# Mutating a minibinder against a DUF4157 domain-containing protein

The target was a DUF4157 domain-containing protein from Hyphomicrobiales.

Target sequence: MSTAEILIPRDLLKIWLAFGNEMALTPSLRRFMEARFGTDLSDVRVHTGAVASHLCDTLKARALTLGNDILFADGEYEPYSAEGRWLVAHELVHVLQQRAADSPVLSWRASWSSGSSETVALGDDEDTCEAEADRLAAEVIDGGLRSAVTPDRSGAIRGARRVQQAAAAQQPAAPAPRHYPRPRLVSSAG

Starting binder sequence: NKYRSESEFKKASVEFAREESREPLKKHGIDIDSEEMKKRIKAMGQGNYENNKDEWREEYEASKRQ

Predicted complex (target, then binder):
């Protein structure tokens, strides 16, 4: 069972994502998903734009879930289409799998004094968690989650792979979403 | 505003991303000039540009009225 783990230092991950676009679920999308998942999604953050796309492309993924944060490849965050909602639901299953395990990925944002070199594993996953995410995303879209999620005790991030979703690979290029205000590392101050 | 055009702001955003990455990458022994890091820094710079171009434009227009 060879899951290739790529260890990313948490401080590097924080710096990289600080340059990206991060947003909460919109109120309507959040209400839709909370009703179907039966759980609070107020902590979920969506990342789009060049940084998120680059990280997804590195792993050949349409999207990646690290705790409460979901990164989408360019053109994959389309929450108001049927295919886009399915992908969001698929990633939200990973959020729940990681929450159910109390995965260390959930605390990747913490800048604890205990260790500046603590890492987040980037894993290759082609088995149980992805198959469950596919199945439960279908439940969510069809009316609501009825099955319990299985805890993802791997401690690794997960995500929909392009190979697993090749049949739906016809993604129109979407314009970049408008950024929400976030603290930024900008050097333009004179 | 220091930047005379969005093109200059975009280039500065990539340079800013590179400078912010320099010490963290050095700390972890990661070569900032590797192909993977160059691509990542370019993506970071593009992200910074996208995140801040509207604020930059507002500041630029305001400075012209001062």
């Amino acid at each position: 069972m060879s899951t290739a783990e790529i260890l990313i230092p948490r401080d590097l991950l924080k710096i990289w994502l600080a340059f990206g676009n991060e947003m909460a679920l919109t109120p309507s999308l959040r209400r839709f998903m909370e009703a179907r998942f039966g759980t609070d999604l107020s902590d979920v953050r969506v990342h789009t734009g060049a940084v998120a796309s680059h990280l997804c492309d590195t792993l050949k993924a349409r999207a990646l879930t690290l705790g409460n944060d979901i990164l989408f490849a360019d053109g994959e965050y389309e929450p108001y289409s049927a295919e886009g909602r399915w992908l969001v639901a698929h990633e939200l299953v990973h959020v729940l799998q990681q929450r159910a395990a109390d995965s260390p990925v959930l605390s990747w944002r913490a800048s604890w004094s205990s260790g500046s070199s603590e890492t987040v594993a980037l894993g290759d996953d082609e088995d149980t968690c992805e198959a469950e995410a596919d199945r439960l995303a279908a439940e969510v879209i069809d009316g609501g989650l009825r099955s319990a999620v299985t805890p993802d005790r791997s401690g690794a991030i997960r995500g929909a792979r392009r190979v697993q979703q090749a049949a739906a690979a016809q993604q129109p290029a979407a314009p970049a979403p408008r950024h929400y205000p976030r603290p930024r590392l900008v050097s333009s101050a004179g | 505003n220091k930047y005379r055009s969005e093109s200059e702001f975009k280039k500065a955003s990539v340079e800013f991303a590179r400078e912010e990455s320099r010490e963290p990458l050095k700390k972890h022994g990661i070569d900032i000039d590797s192909e993977e890091m160059k691509k990542r820094i370019k993506a970071m710079g593009q992200g910074n540009y996208e995140n801040n171009k509207d604020e930059w434009r507002e500041e630029y227009e305001a400075s012209k009225r001062q």

None of these binders was made or tested, so every structure and every effect on binding described here is a prediction.

## K27→E

The first design put K27→E into the starting binder, which served as the parent. K27, on the binder's first helix, formed a salt bridge with target D11.

According to the prediction, the mutation made the binder far worse at holding the target. The variant could not be placed with confidence, so there were no new contacts to read. The likely cause was the charge reversal, which removed the salt bridge and would have set one carboxylate against another. K27 stayed.

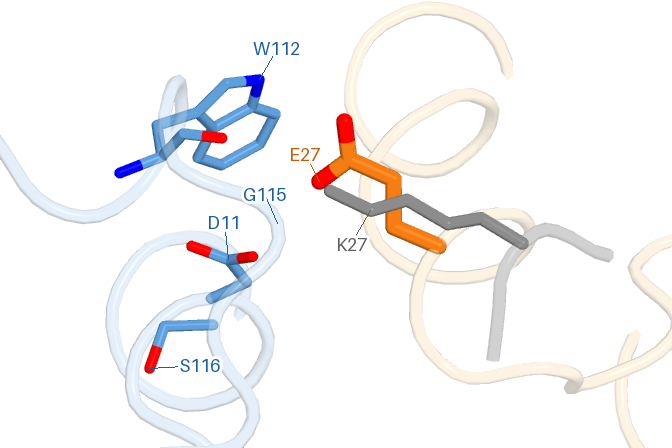
Binder mutation K27→E near target D11, W112, G115 and S116, with the old side chain in gray, the new one in orange and target residues in blue. Here and below, any dashes link polar atoms that lie close in one sampled model; the text goes by what most predictions agree on, which may be fewer bonds.

## E20→Q

Earlier on the same helix, binder E20 lay against the ring of target F19. E20→Q kept its length and shape but exchanged the carboxylate for a neutral amide.

The variant was predicted to bind the target less well than the parent. Q20 still packed against F19, although the binder shifted on the target. Since that contact survived, the packing did not explain the loss; the negative charge may have helped to position the binder. The mutation was dropped.

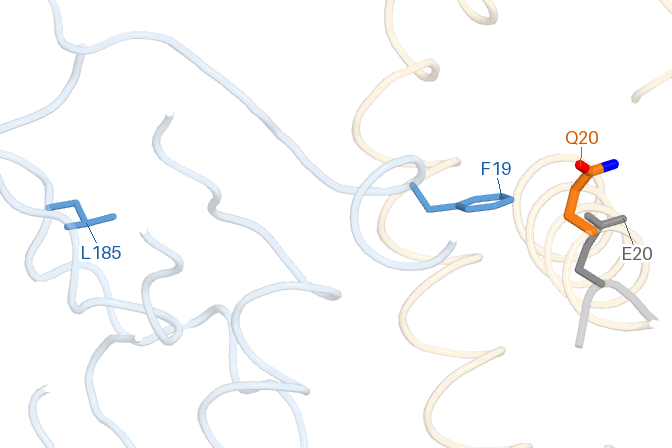
Binder mutation E20→Q with target F19 and L185.

## E50→R

E50→R reversed a charge on the binder's second helix, at a residue that had no consistent contact with the target.

Against the target, the modeled variant performed far worse than the parent, and no reliable binding mode emerged. There was no lost contact to blame. A long, positive side chain may have disturbed the local electrostatics or crowded the edge of the interface. The parent was unchanged.

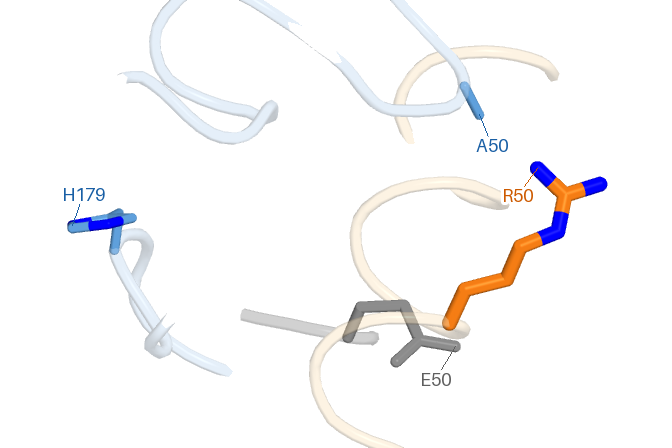
Binder mutation E50→R with target A50 and H179.

## A17→T

Binder A17, on the first helix, touched target F19 with nothing larger than a methyl group available. A17→T added a hydroxyl and a branch at the β carbon.

When the mutation was modeled, the complex was strongly destabilized, and its arrangement became uncertain. Alanine probably let the helix approach the aromatic ring closely, leaving little room for a branched side chain. Threonine is also a poorer helix former, which could have added to the cost. A17 was retained.

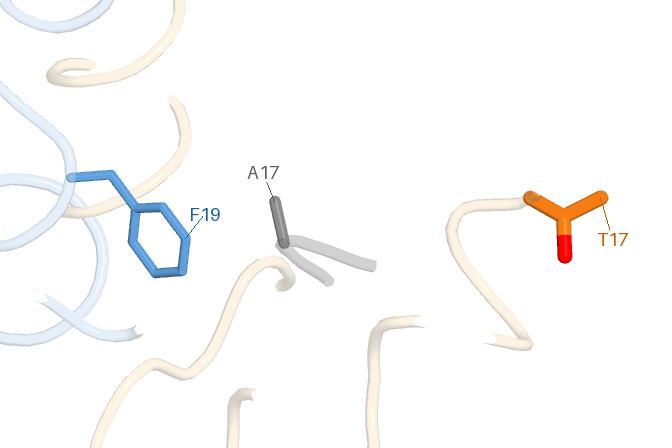
Binder mutation A17→T beside target F19, with the variant laid onto the parent's pose.

## E20→R

The next design returned to binder E20 and its contact with target F19. E20→R introduced a longer side chain of opposite charge.

By the prediction, this left the binder worse at holding the target. It adopted a different pose, with R20 resting on target T58 instead of F19. Both the neutral and the positive replacement had now moved the binder and fared worse, which suggested that the acidic group helped to favor the parent's orientation, although no salt bridge was seen for it. E20 stayed.

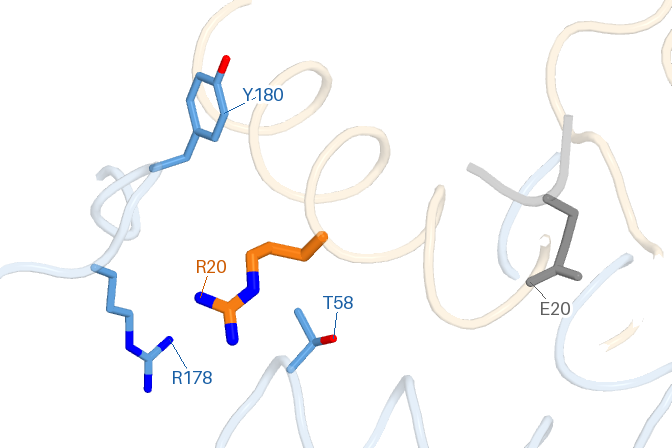
Binder mutation E20→R with target T58, R178 and Y180, the old binder laid onto the new pose.

## F16→N

Binder F16 sat a helical turn before E20 and packed against target F19 and S187. F16→N replaced its ring with a short polar amide.

The predicted binding of this variant was far poorer than the parent's, with no dependable placement on the target. Asparagine presumably lacked both the reach and the broad nonpolar surface needed to cover F19, and it is not well suited to the middle of a helix. The mutation was discarded.

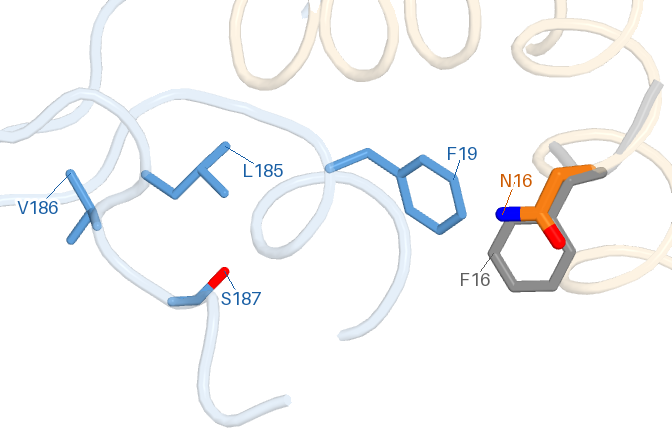
Binder mutation F16→N with target F19, L185, V186 and S187.

## F9→N

F9→N made the same substitution nearer the start of the first helix, where binder F9 had no lasting contact with the target.

In the model, the variant performed much worse against the target than the parent and found no convincing pose. The interface contacts did not account for this. One possibility is that F9 supported the binder's own fold, holding the contacting residues in place from a distance. F9 was kept.

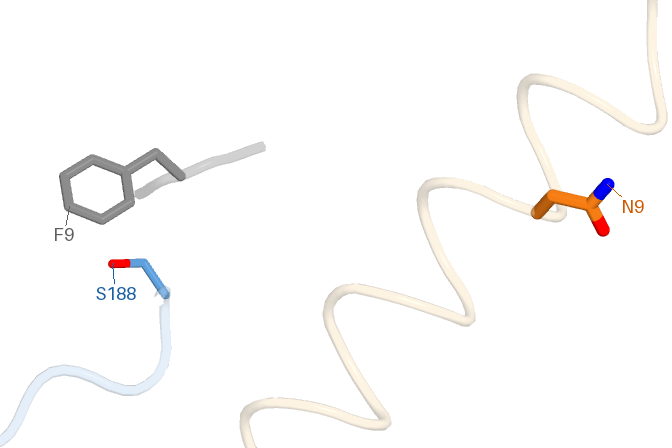
Binder mutation F9→N with target S188, the variant laid onto the parent's pose.

## E50→D

E50→D revisited the second helix, keeping the negative charge but shortening the side chain by a methylene. Binder E50 had not engaged the target in any steady way.

Modeling this mutation stabilized the complex. D50 made no regular contact with the target either, so the contacts left the gain unexplained. Taken with the arginine result, it suggested that a short acidic side chain suited this position, perhaps through local charge or conformation. The E50→D design became the parent.

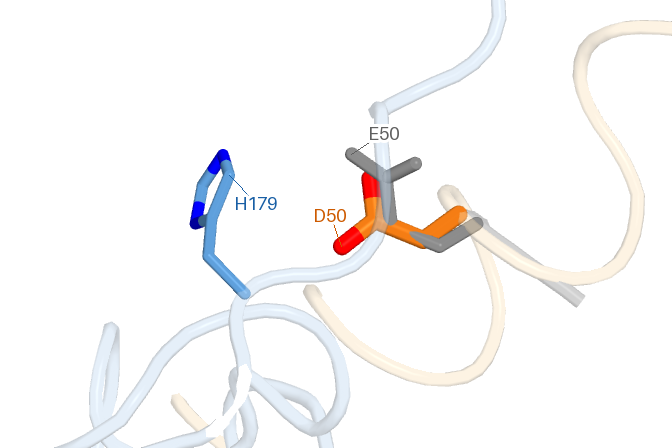
Binder mutation E50→D with target H179.

## M44→R

In the new parent, binder M44 reached from the second helix to target W16 and F19. M44→R replaced this flexible nonpolar side chain with a charged one.

According to the prediction, the binder became far worse at holding the target, and no trustworthy pose was obtained. Methionine can mold itself to neighboring aromatic rings with little desolvation penalty. Arginine would probably have had to bury a bulky, strongly hydrated guanidinium group in the same space. M44 stayed.

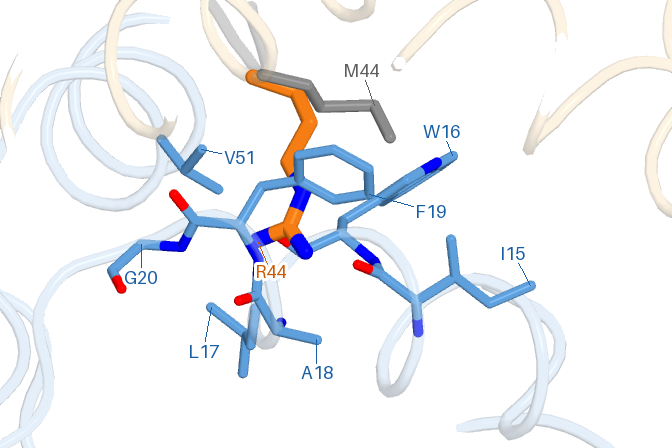
Binder mutation M44→R with target I15, W16, L17, A18, F19, G20 and V51, the variant laid onto the parent's pose.

## F16→M

Binder F16 still packed against target F19 in this parent. F16→M kept the position hydrophobic but gave up the ring.

The variant was predicted to bind less well than the parent. M16 only grazed F19, which suggested that a slender, flexible chain could not supply the contact area of a flat ring. The loss was milder than with asparagine in the earlier parent, consistent with nonpolar character meeting part of the need. The mutation was not carried forward.

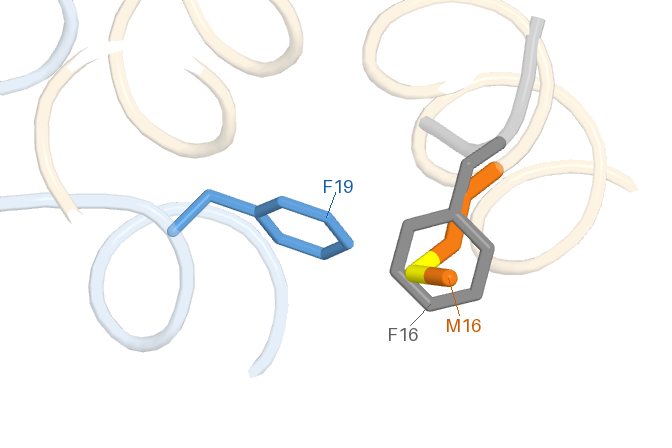
Binder mutation F16→M beside target F19.

## G47→P

Binder G47, within the second helix, made only glancing contact with target F19 and A50. G47→P put a rigid ring where there had been no side chain.

Against the target, the variant's predicted performance fell far below the parent's, and its position could not be established. Proline lacks the amide hydrogen needed for helical hydrogen bonding and would have added bulk close to the target. Either could have disrupted this stretch, which included binder M44 and N48. G47 was retained.

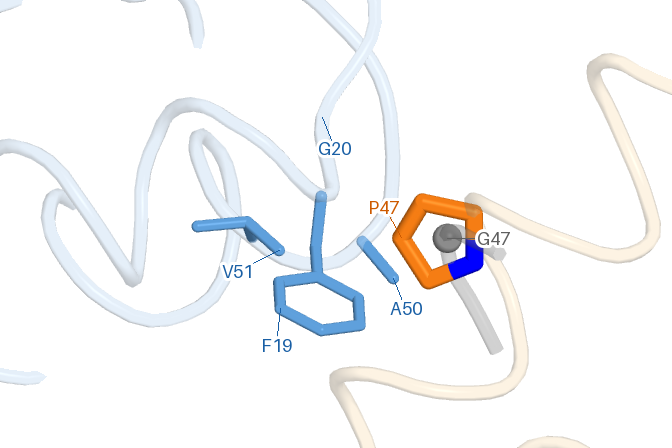
Binder mutation G47→P with target F19, G20, A50 and V51, the variant laid onto the parent's pose.

## R40→M

Binder R40 lay a turn before M44 on the second helix, against target W16 and H54. R40→M removed the charge while keeping a long, unbranched side chain.

With this mutation modeled, the complex was stabilized. M40 kept the contacts with W16 and H54 and also reached target L55. The binder shifted, and its N48 regained a backbone-to-backbone hydrogen bond with target F19 that had been present in the starting design. In exchange, binder H28 lost its packing on target L12, and binder A43 lost its packing on target A50.

This largely hydrophobic patch probably preferred a side chain that could settle into it without bringing a charge along. The design, carrying E50→D and R40→M, became the parent.

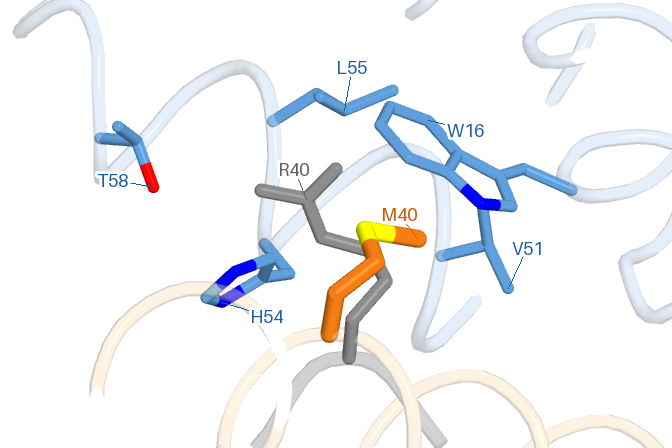
Binder mutation R40→M with target W16, V51, H54, L55 and T58.

## F16→Y

F16→Y added a hydroxyl to the binder ring that packed against target F19.

The prediction left the binder about as good at holding the target as before. Y16 maintained the packing on F19, with a shift in pose. Set beside asparagine and methionine, this pointed to the aromatic ring as the useful feature, with the hydroxyl tolerated but adding nothing evident. The parent kept F16.

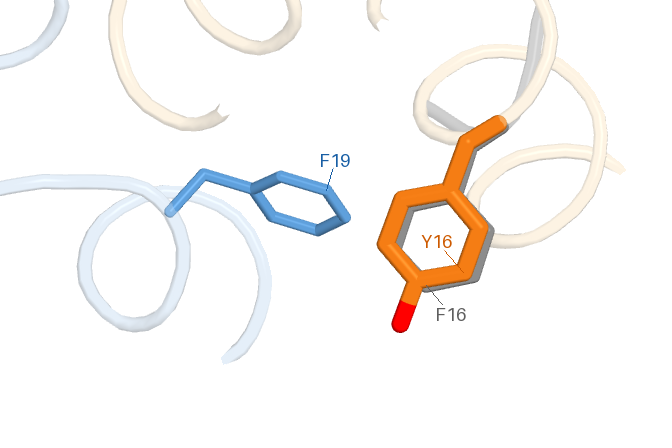
Binder mutation F16→Y beside target F19.

## K10→R

K10→R exchanged one basic residue for another early in the first helix, where binder K10 had no persistent target contact.

The variant's predicted binding was essentially the same as the parent's. R10 did not engage the target either, although the pose shifted and binder M44 picked up a contact with target V51. A conservative change away from the interface was presumably easy to accommodate, and the added contact brought no clear benefit. K10 stayed.

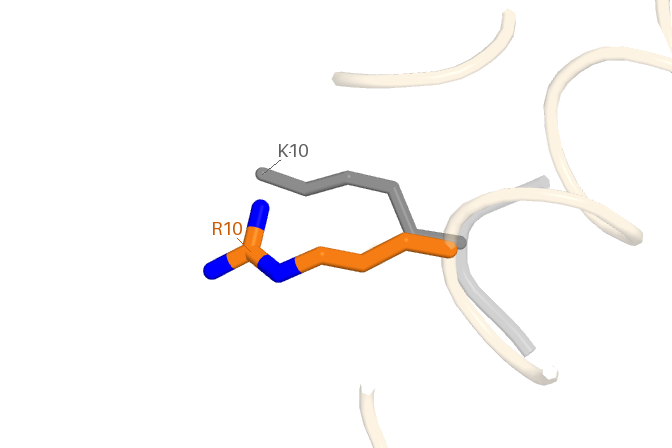
Binder mutation K10→R, with no target residue close enough to be drawn.

## M40→L

Binder M40 packed against target W16, H54 and L55. M40→L substituted a shorter, branched hydrophobic side chain.

Against the target, the modeled variant performed on par with the parent. L40 touched W16 and H54 but no longer L55. As the pose shifted, binder H28 recovered its contact with target L12, and binder M44 reached target V51. These changes may have offset one another, and the result suggested that nonpolar character at position 40 mattered more than the L55 contact itself. The parent kept M40.

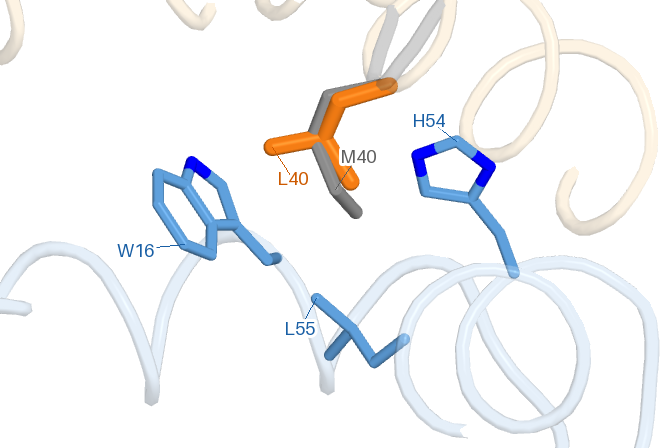
Binder mutation M40→L with target W16, H54 and L55, the old binder laid onto the new pose.

## M44→Q

M44→Q placed a neutral polar side chain of similar length where binder M44 packed against target W16 and F19.

When this mutation was modeled, the complex was severely destabilized and had no well-defined pose. Glutamine is uncharged and close to methionine in size, so charge and bulk alone could not explain the losses at this position. More likely, both glutamine and arginine brought polar groups into a site that favored a nonpolar one. M44 was retained.

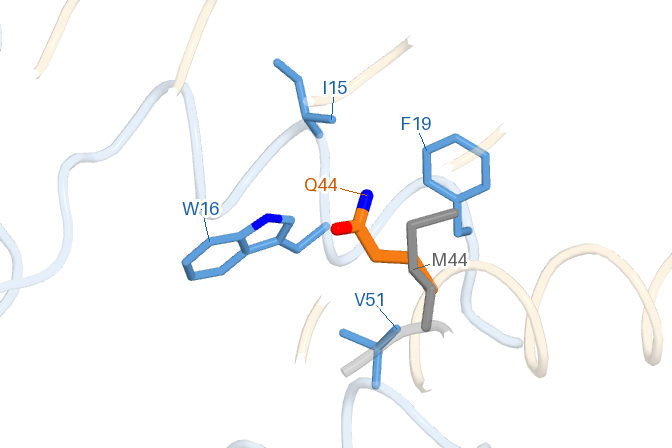
Binder mutation M44→Q with target I15, W16, F19 and V51.

## The resulting binder and what the target wants

The best design carried E50→D and R40→M. It was predicted to bind far better than the starting binder, and its interface was modeled with confidence.

Final binder sequence: NKYRSESEFKKASVEFAREESREPLKKHGIDIDSEEMKKMIKAMGQGNYDNNKDEWREEYEASKRQ

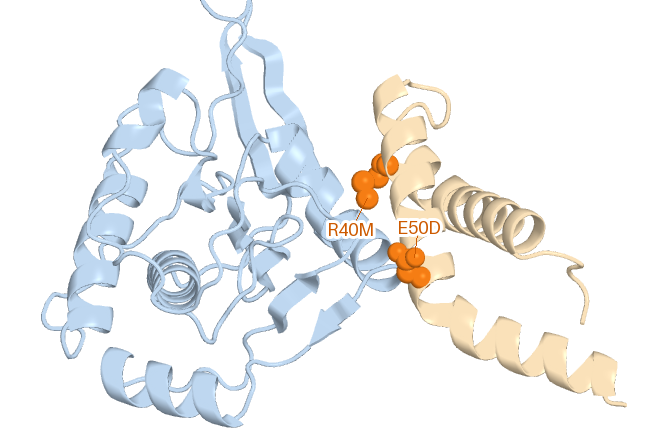
The final complex, with the target in pale blue, the binder in pale orange and the side chains that differ from the start as orange spheres.

The predictions favored a binder that enclosed target F19 and covered the neighboring W16. Binder F16, A17, E20, M44 and N48 surrounded F19, while M37, M40 and M44 lay against W16. The preferred side chains were an aromatic ring at 16, either phenylalanine or tyrosine, a small alanine at 17, glutamate at 20 and methionine at 44. At position 40, facing target W16 and H54, methionine improved on arginine, and leucine served about equally well.

Polar contacts bordered this core. Binder K27 paired with target D11, favoring a positive charge there, and binder H28 hydrogen-bonded to the same aspartate. Binder N48 and N51 bonded to the target backbone at F19, with N51 also reaching G20. Binder P24, L25, A43 and Q46 added packing on target I15, L12, H54 and A50, respectively, though these positions were never varied.

The predictions argued against an acid at binder position 27, polar side chains at 44, loss of the ring at 16, threonine at 17, glutamine or arginine at 20, and proline at 47. Positions without steady target contacts also needed care: the models favored phenylalanine over asparagine at 9, and aspartate over glutamate, and especially over arginine, at 50.